# Reading a Binder Interface, Swap by Swap

The target is Apoptosis regulator Bcl-2 family BH4 domain-containing protein, from Crassostrea gigas.

Target sequence: MVIASRKMDRLGTRYIVTDYLNHRLSKNGHTWTHCPPLLDPPLKIHTTMRDKGDEFEELYKVQFQDLVDQLHVTHDTCYPMFKAVVEELFQGGTNWGRVVALFAFSGSLATRCVEKGMAGLVDSIVDWVTQFIEQDLRQWIDQHGGWKYYGWTF

Starting binder, a 76-residue minibinder: MSKKEKKFEKEMKKLEKKYEKEYKKLRKKYKKKIKKIKKNSDGLSDEEKKILIKIVRFNFIVDVWALFMRIFSDPF

Structure prediction before any mutation:
Amino acid sequence: MVIASRKMDRLGTRYIVTDYLNHRLSKNGHTWTHCPPLLDPPLKIHTTMRDKGDEFEELYKVQFQDLVDQLHVTHDTCYPMFKAVVEELFQGGTNWGRVVALFAFSGSLATRCVEKGMAGLVDSIVDWVTQFIEQDLRQWIDQHGGWKYYGWTF
Amino acid sequence: MSKKEKKFEKEMKKLEKKYEKEYKKLRKKYKKKIKKIKKNSDGLSDEEKKILIKIVRFNFIVDVWALFMRIFSDPF
Repeated sequence: MVIASRKMDRLGTRYIVTDYLNHRLSKNGHTWTHCPPLLDPPLKIHTTMRDKGDEFEELYKVQFQDLVDQLHVTHDTCYPMFKAVVEELFQGGTNWGRVVALFAFSGSLATRCVEKGMAGLVDSIVDWVTQFIEQDLRQWIDQHGGWKYYGWTF
Repeated sequence: MSKKEKKFEKEMKKLEKKYEKEYKKLRKKYKKKIKKIKKNSDGLSDEEKKILIKIVRFNFIVDVWALFMRIFSDPF
């Protein structure tokens, strides 16, 4: 008997965000205790986002660290700072490079939150990124081939 | 130099000139944006301006990276 999963669409935005943030935290030596179940092996879309986010963050590691440090996030200011960065990032429109930057920034922000003893914010960051993508970027993503096309362009 | 090597070198120089031209446009765009933030202080403290400028500079490197990928990584 096949039971349909309602929340674990591996091509869905939330899954892709969750997969990416878990990757970034693991890469930095952190275990995300309450990470939702992720299935092995990852899909091409997941590995492509991990690889491009890693490539971008490593190339500009100093600038990512400087940005996150200058935000001075606390539990109360994390969302306003996330919102300020993301709104500015997409003010001039959307492209796949800016989408990758959203994921890479979110990974750096989540890592910083864990380092500062605010690991509970990781679940909140997943919500914030997923909501922003679905509300503000969904139409653009669909018009440009969806998440499947993203997995093939890199 | 062989004929194939001369053709490849010519194509690479063409891409480099395109990248440099687009890079200068990006740099000019973001320089203007930062200058405008420094001039328009209504409702923003000096600290808020400092943070916004850091965010805008981050966006510049995002767009530079996206430009590089578009020009040099997309024969596919």

Both the structures and the effects on binding described here are computed, and no experiment has tested them.

## K33E/L52G/I55W/F58Y

Problem: Evaluate K33E/L52G/I55W/F58Y against the starting design: better binder, worse binder, or equivalent?

Solution: Worse binder, by a large predicted margin. K33, on the binder's first helix, had a salt bridge with target E88 and an H-bond to Q91; E33 has neither. On the second helix, L52 only brushed E88 and G52 reaches nothing. W55 loses I55's contacts with A84, V85 and E88, while Y58 trades F64 and L67 for P80 and M81. The whole binder shifts. One likely factor is that E33 and E88 are both negative.

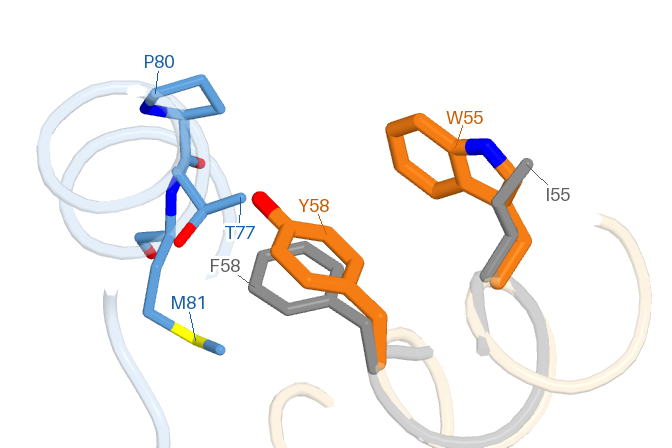
Close-up of F58Y and I55W, with old side chains gray, new ones orange, and target residues T77, P80 and M81 blue. Dashes in these pictures mark polar contacts in a single prediction; the text goes by what most predictions agree on, which may be fewer bonds.

## I51M/K54R/A66G

Problem: True or false: I51M/K54R/A66G strengthens binding to the target, relative to the starting design.

Solution: True, binding is predicted to improve. All three positions are on helix 2. M51 settles against target L71, which I51 hardly reached. R54 gives up K54's salt bridge with D66 but keeps Q70 and adds L67. Residue 66 makes only fleeting contact either way. Greasy M51 probably suits L71, though the three swaps were never separated. All three carry forward.

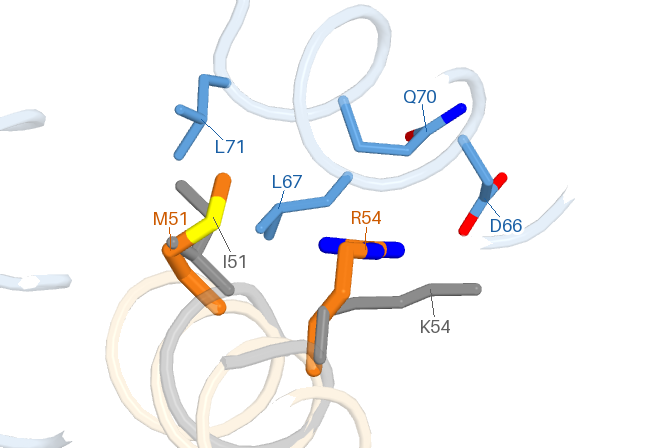
Close-up of K54R and I51M beside target residues D66, L67, Q70 and L71.

## R54K/I55S/I61L/V62I

Problem: My supervisor asked me to check this, so I'd be grateful for help: is the R54K/I55S/I61L/V62I mutant a better binder than the best design so far?

Solution: No, it's predicted to be a much poorer binder. These helix 2 swaps come with a different pose. K54 and S55 touch nothing steadily, so the contacts with target L67, Q70, A84, V85 and E88 go. L61 leaves F56, Y60 and Q63 for Q70 and M81, and I62 keeps only A84 after V62 had touched F56, L89, R98 and A101. Small, polar S55 is probably a poor match for greasy A84 and V85.

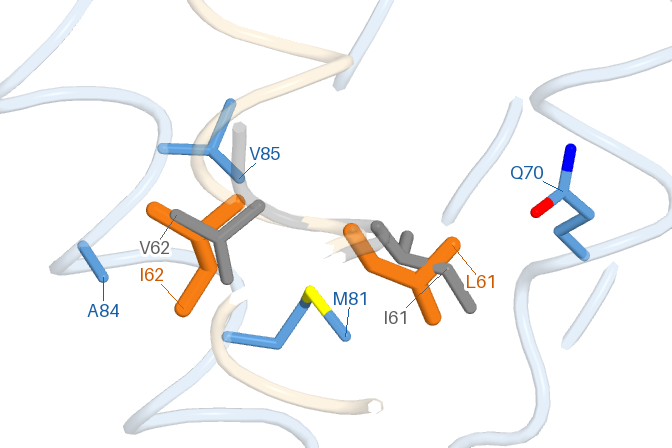
Close-up of V62I and I61L beside target residues Q70, M81, A84 and V85.

## R54Y/N59Q/F76Y

Problem: Label the R54Y/N59Q/F76Y mutant as gain, loss, or neutral with respect to binding.

Solution: Loss, and a large one by prediction. On helix 2, Y54 keeps target Q70 but drops L67. Q59 actually gains, with H-bonds to the backbone of E88, L89 and Q91 where N59 had only E88's. In the C-terminal loop, Y76 loses F76's contacts with K52 and Y149 and its backbone H-bond with G151. K33 also loses its H-bond to Q91. Tyrosine is only slightly more polar than phenylalanine, so the contacts don't fully explain the size of the drop.

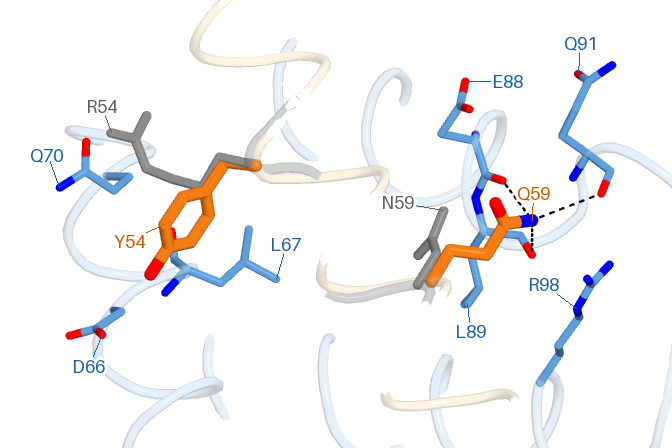
Close-up of N59Q and R54Y beside target residues D66, L67, Q70, E88, L89, Q91 and R98.

## F58H/V62M/M69V

Problem: Hey, F58H/V62M/M69V: good idea or bad idea for binding?

Solution: Bad idea; predicted binding drops sharply. The binder adopts another pose, and all three helix 2 residues change neighbors. H58 swaps target F64 and L67 for L71 and T77. M62 moves from F56, L89, R98 and A101 to L71, M81 and A84. V69 leaves K52 and F154 for F56, F64 and L89. Histidine is more polar than phenylalanine, which may cost it the greasy spot at F64 and L67.

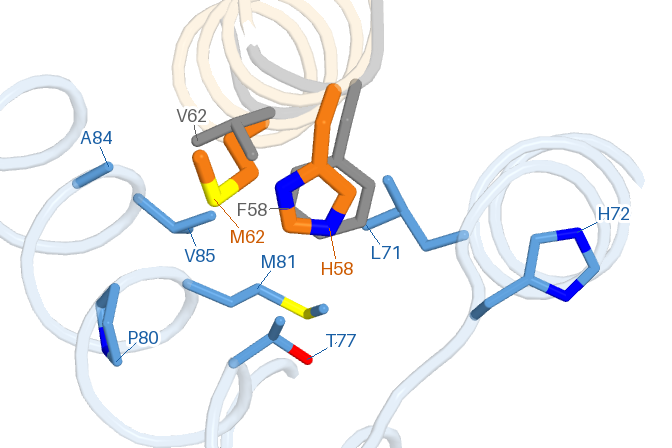
Close-up of V62M and F58H beside target residues L71, H72, T77, P80, M81, A84 and V85.

## I61L/D63W/F76Y

Problem: Evaluate I61L/D63W/F76Y: better binder, worse binder, or equivalent?

Solution: Worse binder, with a large predicted drop. The model finds no dependable placement, so the new contacts can't be read. At stake are I61's contacts with target F56, Y60 and Q63, D63's salt bridge with R98 (both from helix 2), and the F76 loop contacts with K52, Y149 and G151. W63 has no negative charge to offer R98, a plausible part of the problem.

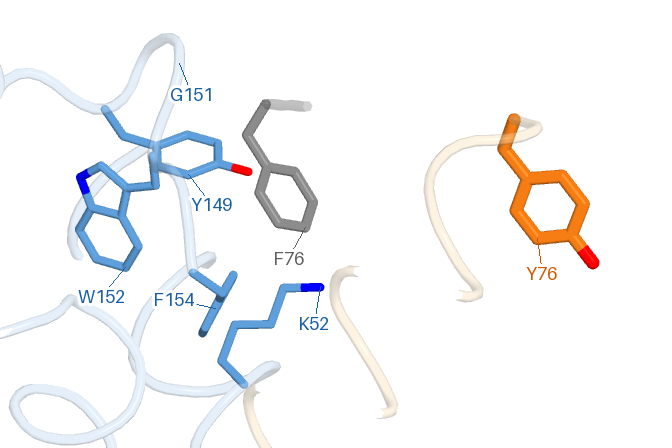
Close-up of F76Y beside target residues K52, Y149, G151, W152 and F154.

## K29E/I55Q/M69F

Problem: True or false: K29E/I55Q/M69F strengthens binding to the target.

Solution: False; binding is predicted to get weaker. K29, on helix 1, sits near target R98, positive beside positive, so a glutamate looks sensible there. But the pose changes and E29 touches nothing steadily. On helix 2, Q55 loses A84, V85 and E88, while F69 trades K52 and F154 for V85, L89 and A101. Polar Q55 probably fits poorly beside A84 and V85.

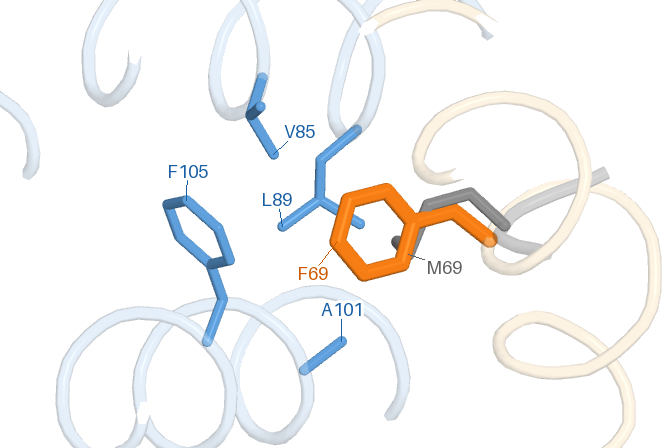
Close-up of M69F beside target residues V85, L89, A101 and F105.

## Y30K/D63R/F76W

Problem: My supervisor wants this one checked too: is the Y30K/D63R/F76W mutant a better binder than the best design so far?

Solution: No, it's a far poorer binder in the prediction. Helix 1's Y30 had only a glancing contact with target R98, and K30 has none. On helix 2, R63 loses D63's salt bridge with R98 and just grazes E88. Loop residue W76 keeps K52 and adds E55, F56 and V100, in a changed pose. That extra contact doesn't rescue the mutant, perhaps because R63 and R98 are both positive.

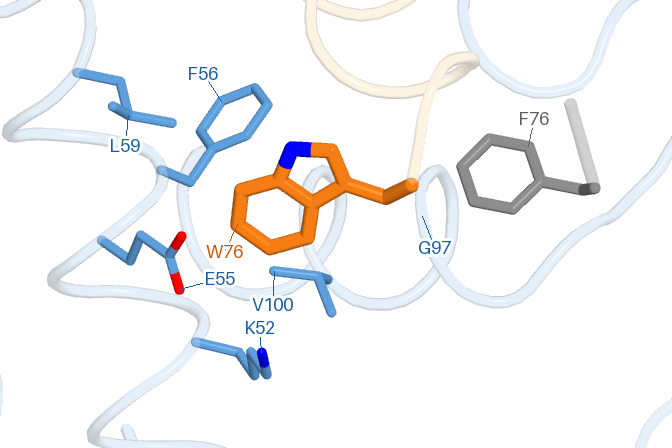
Close-up of F76W beside target residues K52, E55, F56, L59, G97 and V100.

## F58E/V62M/V64Q/F76E

Problem: Label the F58E/V62M/V64Q/F76E mutant as gain, loss, or neutral with respect to binding.

Solution: Loss, predicted to be large. No trustworthy pose emerges, so only the old contacts are known. On helix 2, F58 covered target F64 and L67, V62 covered F56, L89, R98 and A101, and V64 skimmed Y60. F76, in the loop, touched K52 and Y149. A charged E58 is likely unwelcome beside greasy F64 and L67.

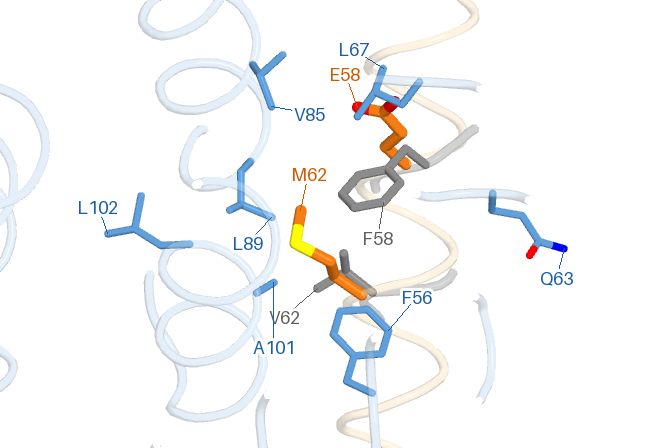
Close-up of V62M and F58E beside target residues F56, Q63, L67, V85, L89, A101 and L102.

## K29W/K33H/F58T/V62F

Problem: Hey, K29W/K33H/F58T/V62F: good idea or bad idea for binding?

Solution: Bad idea; affinity is predicted to fall a long way. Again the modeled placement is unreliable. The swaps put at risk K33's salt bridge with target E88 from helix 1, plus the helix 2 contacts of F58 (F64, L67) and V62 (F56, L89, R98, A101). T58 is smaller and more polar than phenylalanine, so it probably covers F64 and L67 less well.

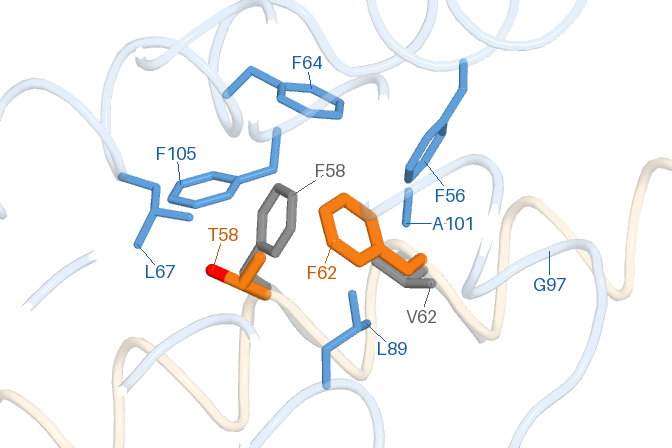
Close-up of V62F and F58T beside target residues F56, F64, L67, L89, G97, A101 and F105.

## K29E/M51F/V56W/D63E

Problem: Evaluate K29E/M51F/V56W/D63E: better binder, worse binder, or equivalent?

Solution: Worse binder, by a wide predicted margin, and the contacts don't plainly say why. On helix 2, E63 keeps the salt bridge with target R98, F51 adds M81 and A84 to L71, and W56 makes an H-bond to E88. R57 even gains a salt bridge with D66. On the other side, K33 loses both E88 and Q91, N59 no longer rests on E88, and E29 touches nothing steadily.

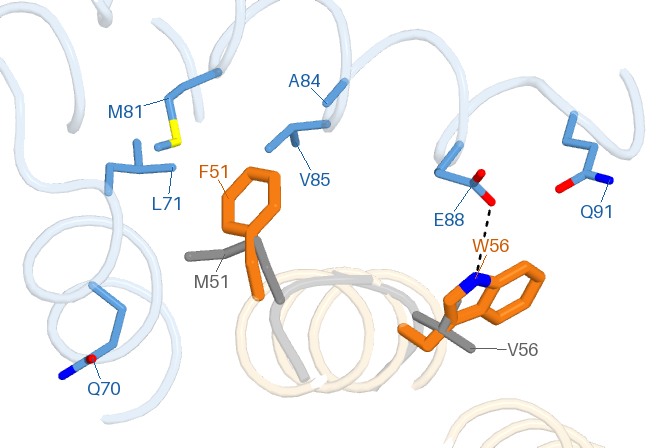
Close-up of M51F and V56W beside target residues Q70, L71, M81, A84, V85, E88 and Q91.

## D63S/R70K/F76M

Problem: True or false: D63S/R70K/F76M strengthens binding to the target.

Solution: False; predicted binding gets much weaker. S63 holds target R98 by an H-bond where D63 had a salt bridge. At the end of helix 2, K70 loses R70's contact with F154 and the H-bond to its backbone. In the loop, M76 gives up K52, Y149 and G151 for a faint touch on T153. Neutral S63 is probably a weaker partner for positive R98.

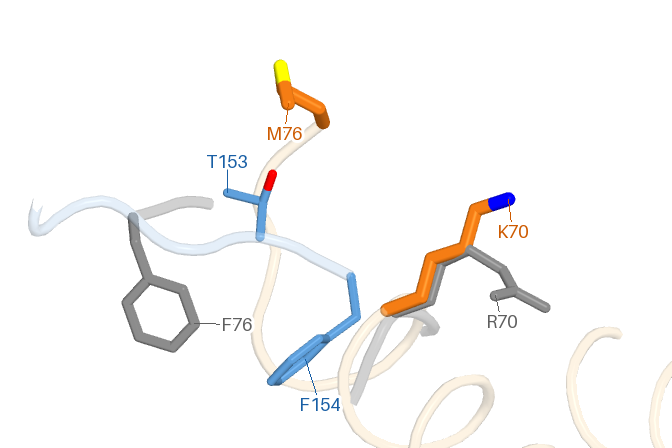
Close-up of F76M and R70K beside target residues T153 and F154.

## I55L/N59R/V62A/M69I

Problem: One more for my supervisor: is the I55L/N59R/V62A/M69I mutant a better binder than the best design so far?

Solution: Yes, it's predicted to be the better binder. All four swaps are on helix 2. R59 keeps N59's H-bond to the backbone of target E88, adds a salt bridge with E88, and reaches L89, Q91 and R98. L55 keeps V85 and E88, A62 keeps only R98, and I69 makes slight contact. R54 regains a salt bridge with D66, while K33 lets go of E88 and Q91. R59's positive charge likely suits E88 despite nearby R98, but the swaps came together. All four carry forward.

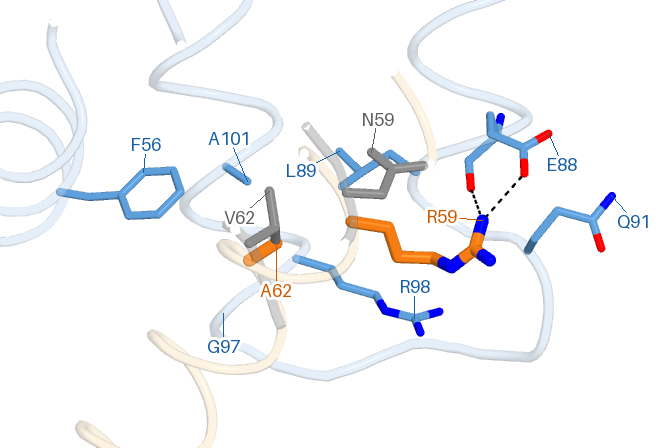
Close-up of V62A and N59R beside target residues F56, E88, L89, Q91, G97, R98 and A101.

## L55H/F58M/R59V/S73Y

Problem: Label the L55H/F58M/R59V/S73Y mutant as gain, loss, or neutral with respect to binding.

Solution: Loss, and a large one in the prediction. The model can't place this binder reliably. In the best design so far, F58 touches target F56, F64, L67, V85, L89, A101 and F105, L55 touches V85 and E88, and loop residue S73 does little. V59 carries no charge, so it can't replace R59's salt bridge with E88, a probable contributor.

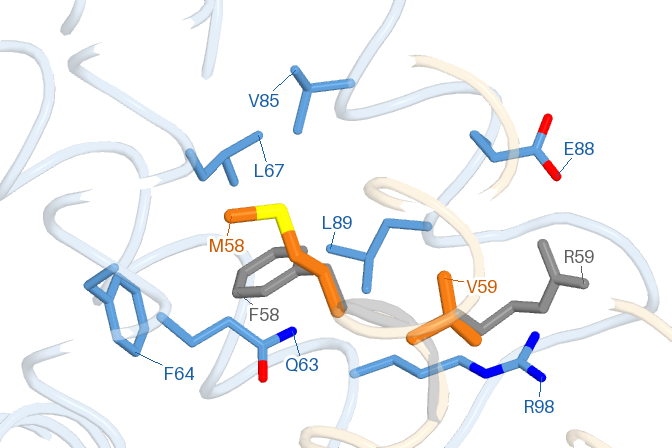
Close-up of F58M and R59V beside target residues Q63, F64, L67, V85, E88, L89 and R98.

## M51Y/L55I/I61V/D63Y

Problem: Hey, M51Y/L55I/I61V/D63Y: good idea or bad idea for binding?

Solution: Bad idea; binding is predicted to drop. In a changed pose, helix 2 residues Y51 and I55 lose their steady contacts. V61 swaps target F56, Y60 and Q63 for Q70 and L71. Y63 finds A84 and E88 and an H-bond to E87, but loses D63's salt bridge with R98 and H-bond to N95. Uncharged tyrosine is probably a poor stand-in there.

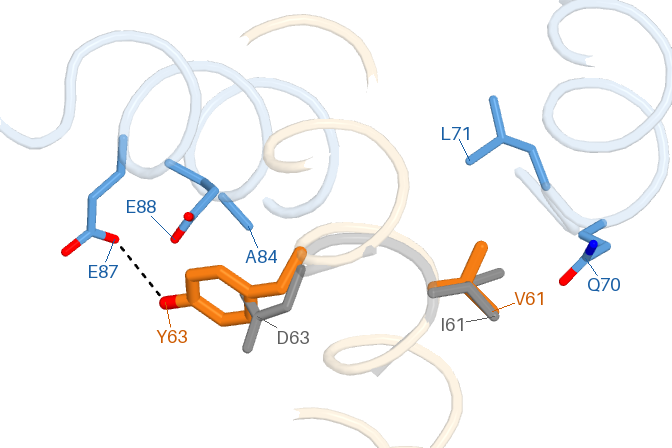
Close-up of D63Y and I61V beside target residues Q70, L71, A84, E87 and E88.

## L52Q/I61T/D63N/G66Q

Problem: Evaluate L52Q/I61T/D63N/G66Q: better binder, worse binder, or equivalent?

Solution: Worse binder, according to the prediction. The helix 2 contacts are rearranged in a new pose. Q52 loses target E88, T61 moves from F56, Y60 and Q63 to L71 and M81, and N63 holds neither R98 nor N95. Q66 does gain V85 and an H-bond to the backbone of A84. N63 is close to aspartate in size but lacks its charge, which likely matters to R98.

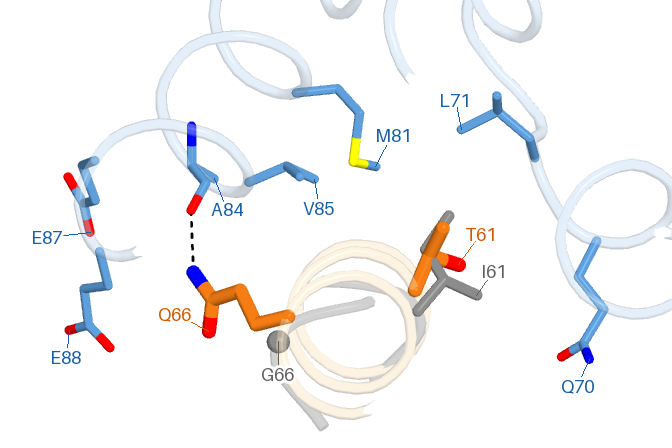
Close-up of I61T and G66Q beside target residues Q70, L71, M81, A84, V85, E87 and E88.

## R54K/L55T/F58E/D63F

Problem: True or false: R54K/L55T/F58E/D63F strengthens binding to the target.

Solution: False; binding is predicted to weaken. The pose moves, and helix 2 residues K54 and T55 lose their partners, including target D66 and V85. E58 exchanges F58's seven neighbors for light contact with L71, T77 and M81. F63 rests on A84, with R98 left unpaired by this position. A negative charge at 58 probably sits badly in so greasy a site.

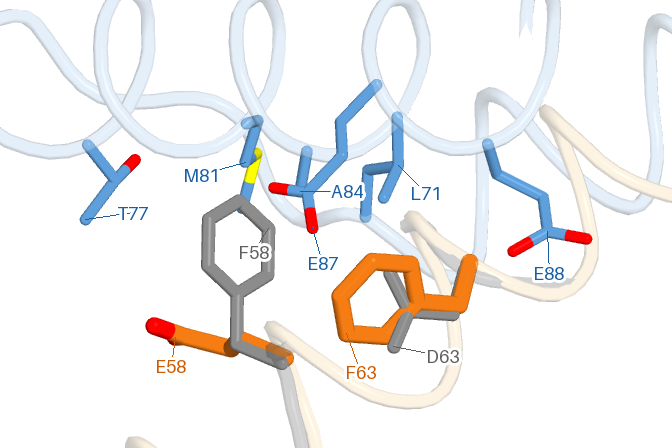
Close-up of F58E and D63F beside target residues L71, T77, M81, A84, E87 and E88.

## R54Q/L55H/I61Y

Problem: Back to my supervisor's list: is the R54Q/L55H/I61Y mutant a better binder than the best design so far?

Solution: No, it's predicted to be a poorer binder. The pose differs once more. On helix 2, Q54 loses target D66 and Q70, and H55 loses V85 and E88. Y61 leaves F56, Y60 and Q63 for L71 and Q70, with an H-bond to the latter. Neutral Q54 can't form R54's salt bridge with D66, which may be part of the cost.

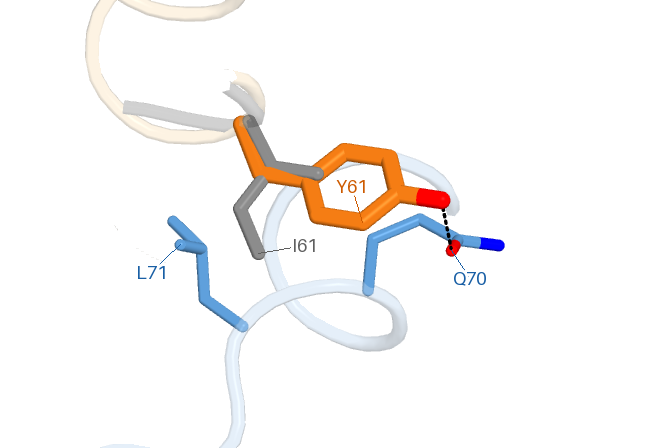
Close-up of I61Y beside target residues Q70 and L71.

## The overall best

The I55L/N59R/V62A/M69I mutant, built on I51M/K54R/A66G, stays on top and is predicted to bind far better than the starting design.

Final binder sequence: MSKKEKKFEKEMKKLEKKYEKEYKKLRKKYKKKIKKIKKNSDGLSDEEKKMLIRLVRFRFIADVWGLFIRIFSDPF

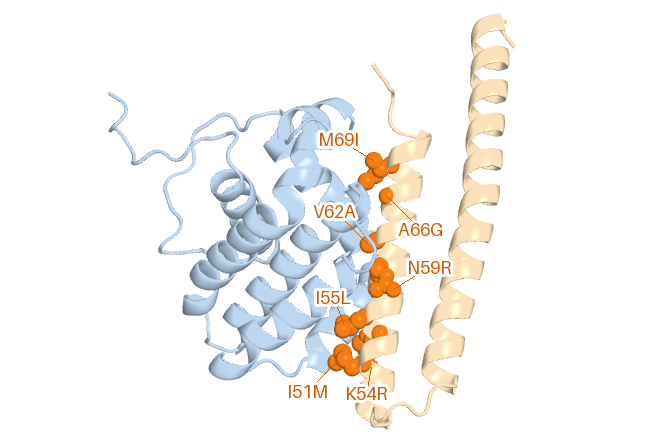
The whole final complex, target pale blue and binder pale orange, with side chains that differ from the start as orange spheres.

## What this target wants from a binder

The predictions favor a second helix that is greasy in the middle and charged around it. Swaps always came in groups, so these lessons are tendencies.

Position 58 is the clearest: keep phenylalanine against target F56, F64, L67 and their neighbors. Every mutant with Y, H, E, T or M there lost. Isoleucine at 61 looks similarly hard to replace, since L, V, T and Y all sat in losing mutants. At 55, leucine is the best seen, and polar S, Q, T and H are best avoided.

Position 63 favors aspartate, facing R98. Even glutamate, which kept the salt bridge, came with a loss, so charge alone may not be enough. Arginine at 59 suits E88, and arginine at 54 suits D66 and Q70. At 62, small alanine sits in the best design, while I, M and F appeared only in losing ones. In the loop, keep F76: Y, W, E and M all came with losses.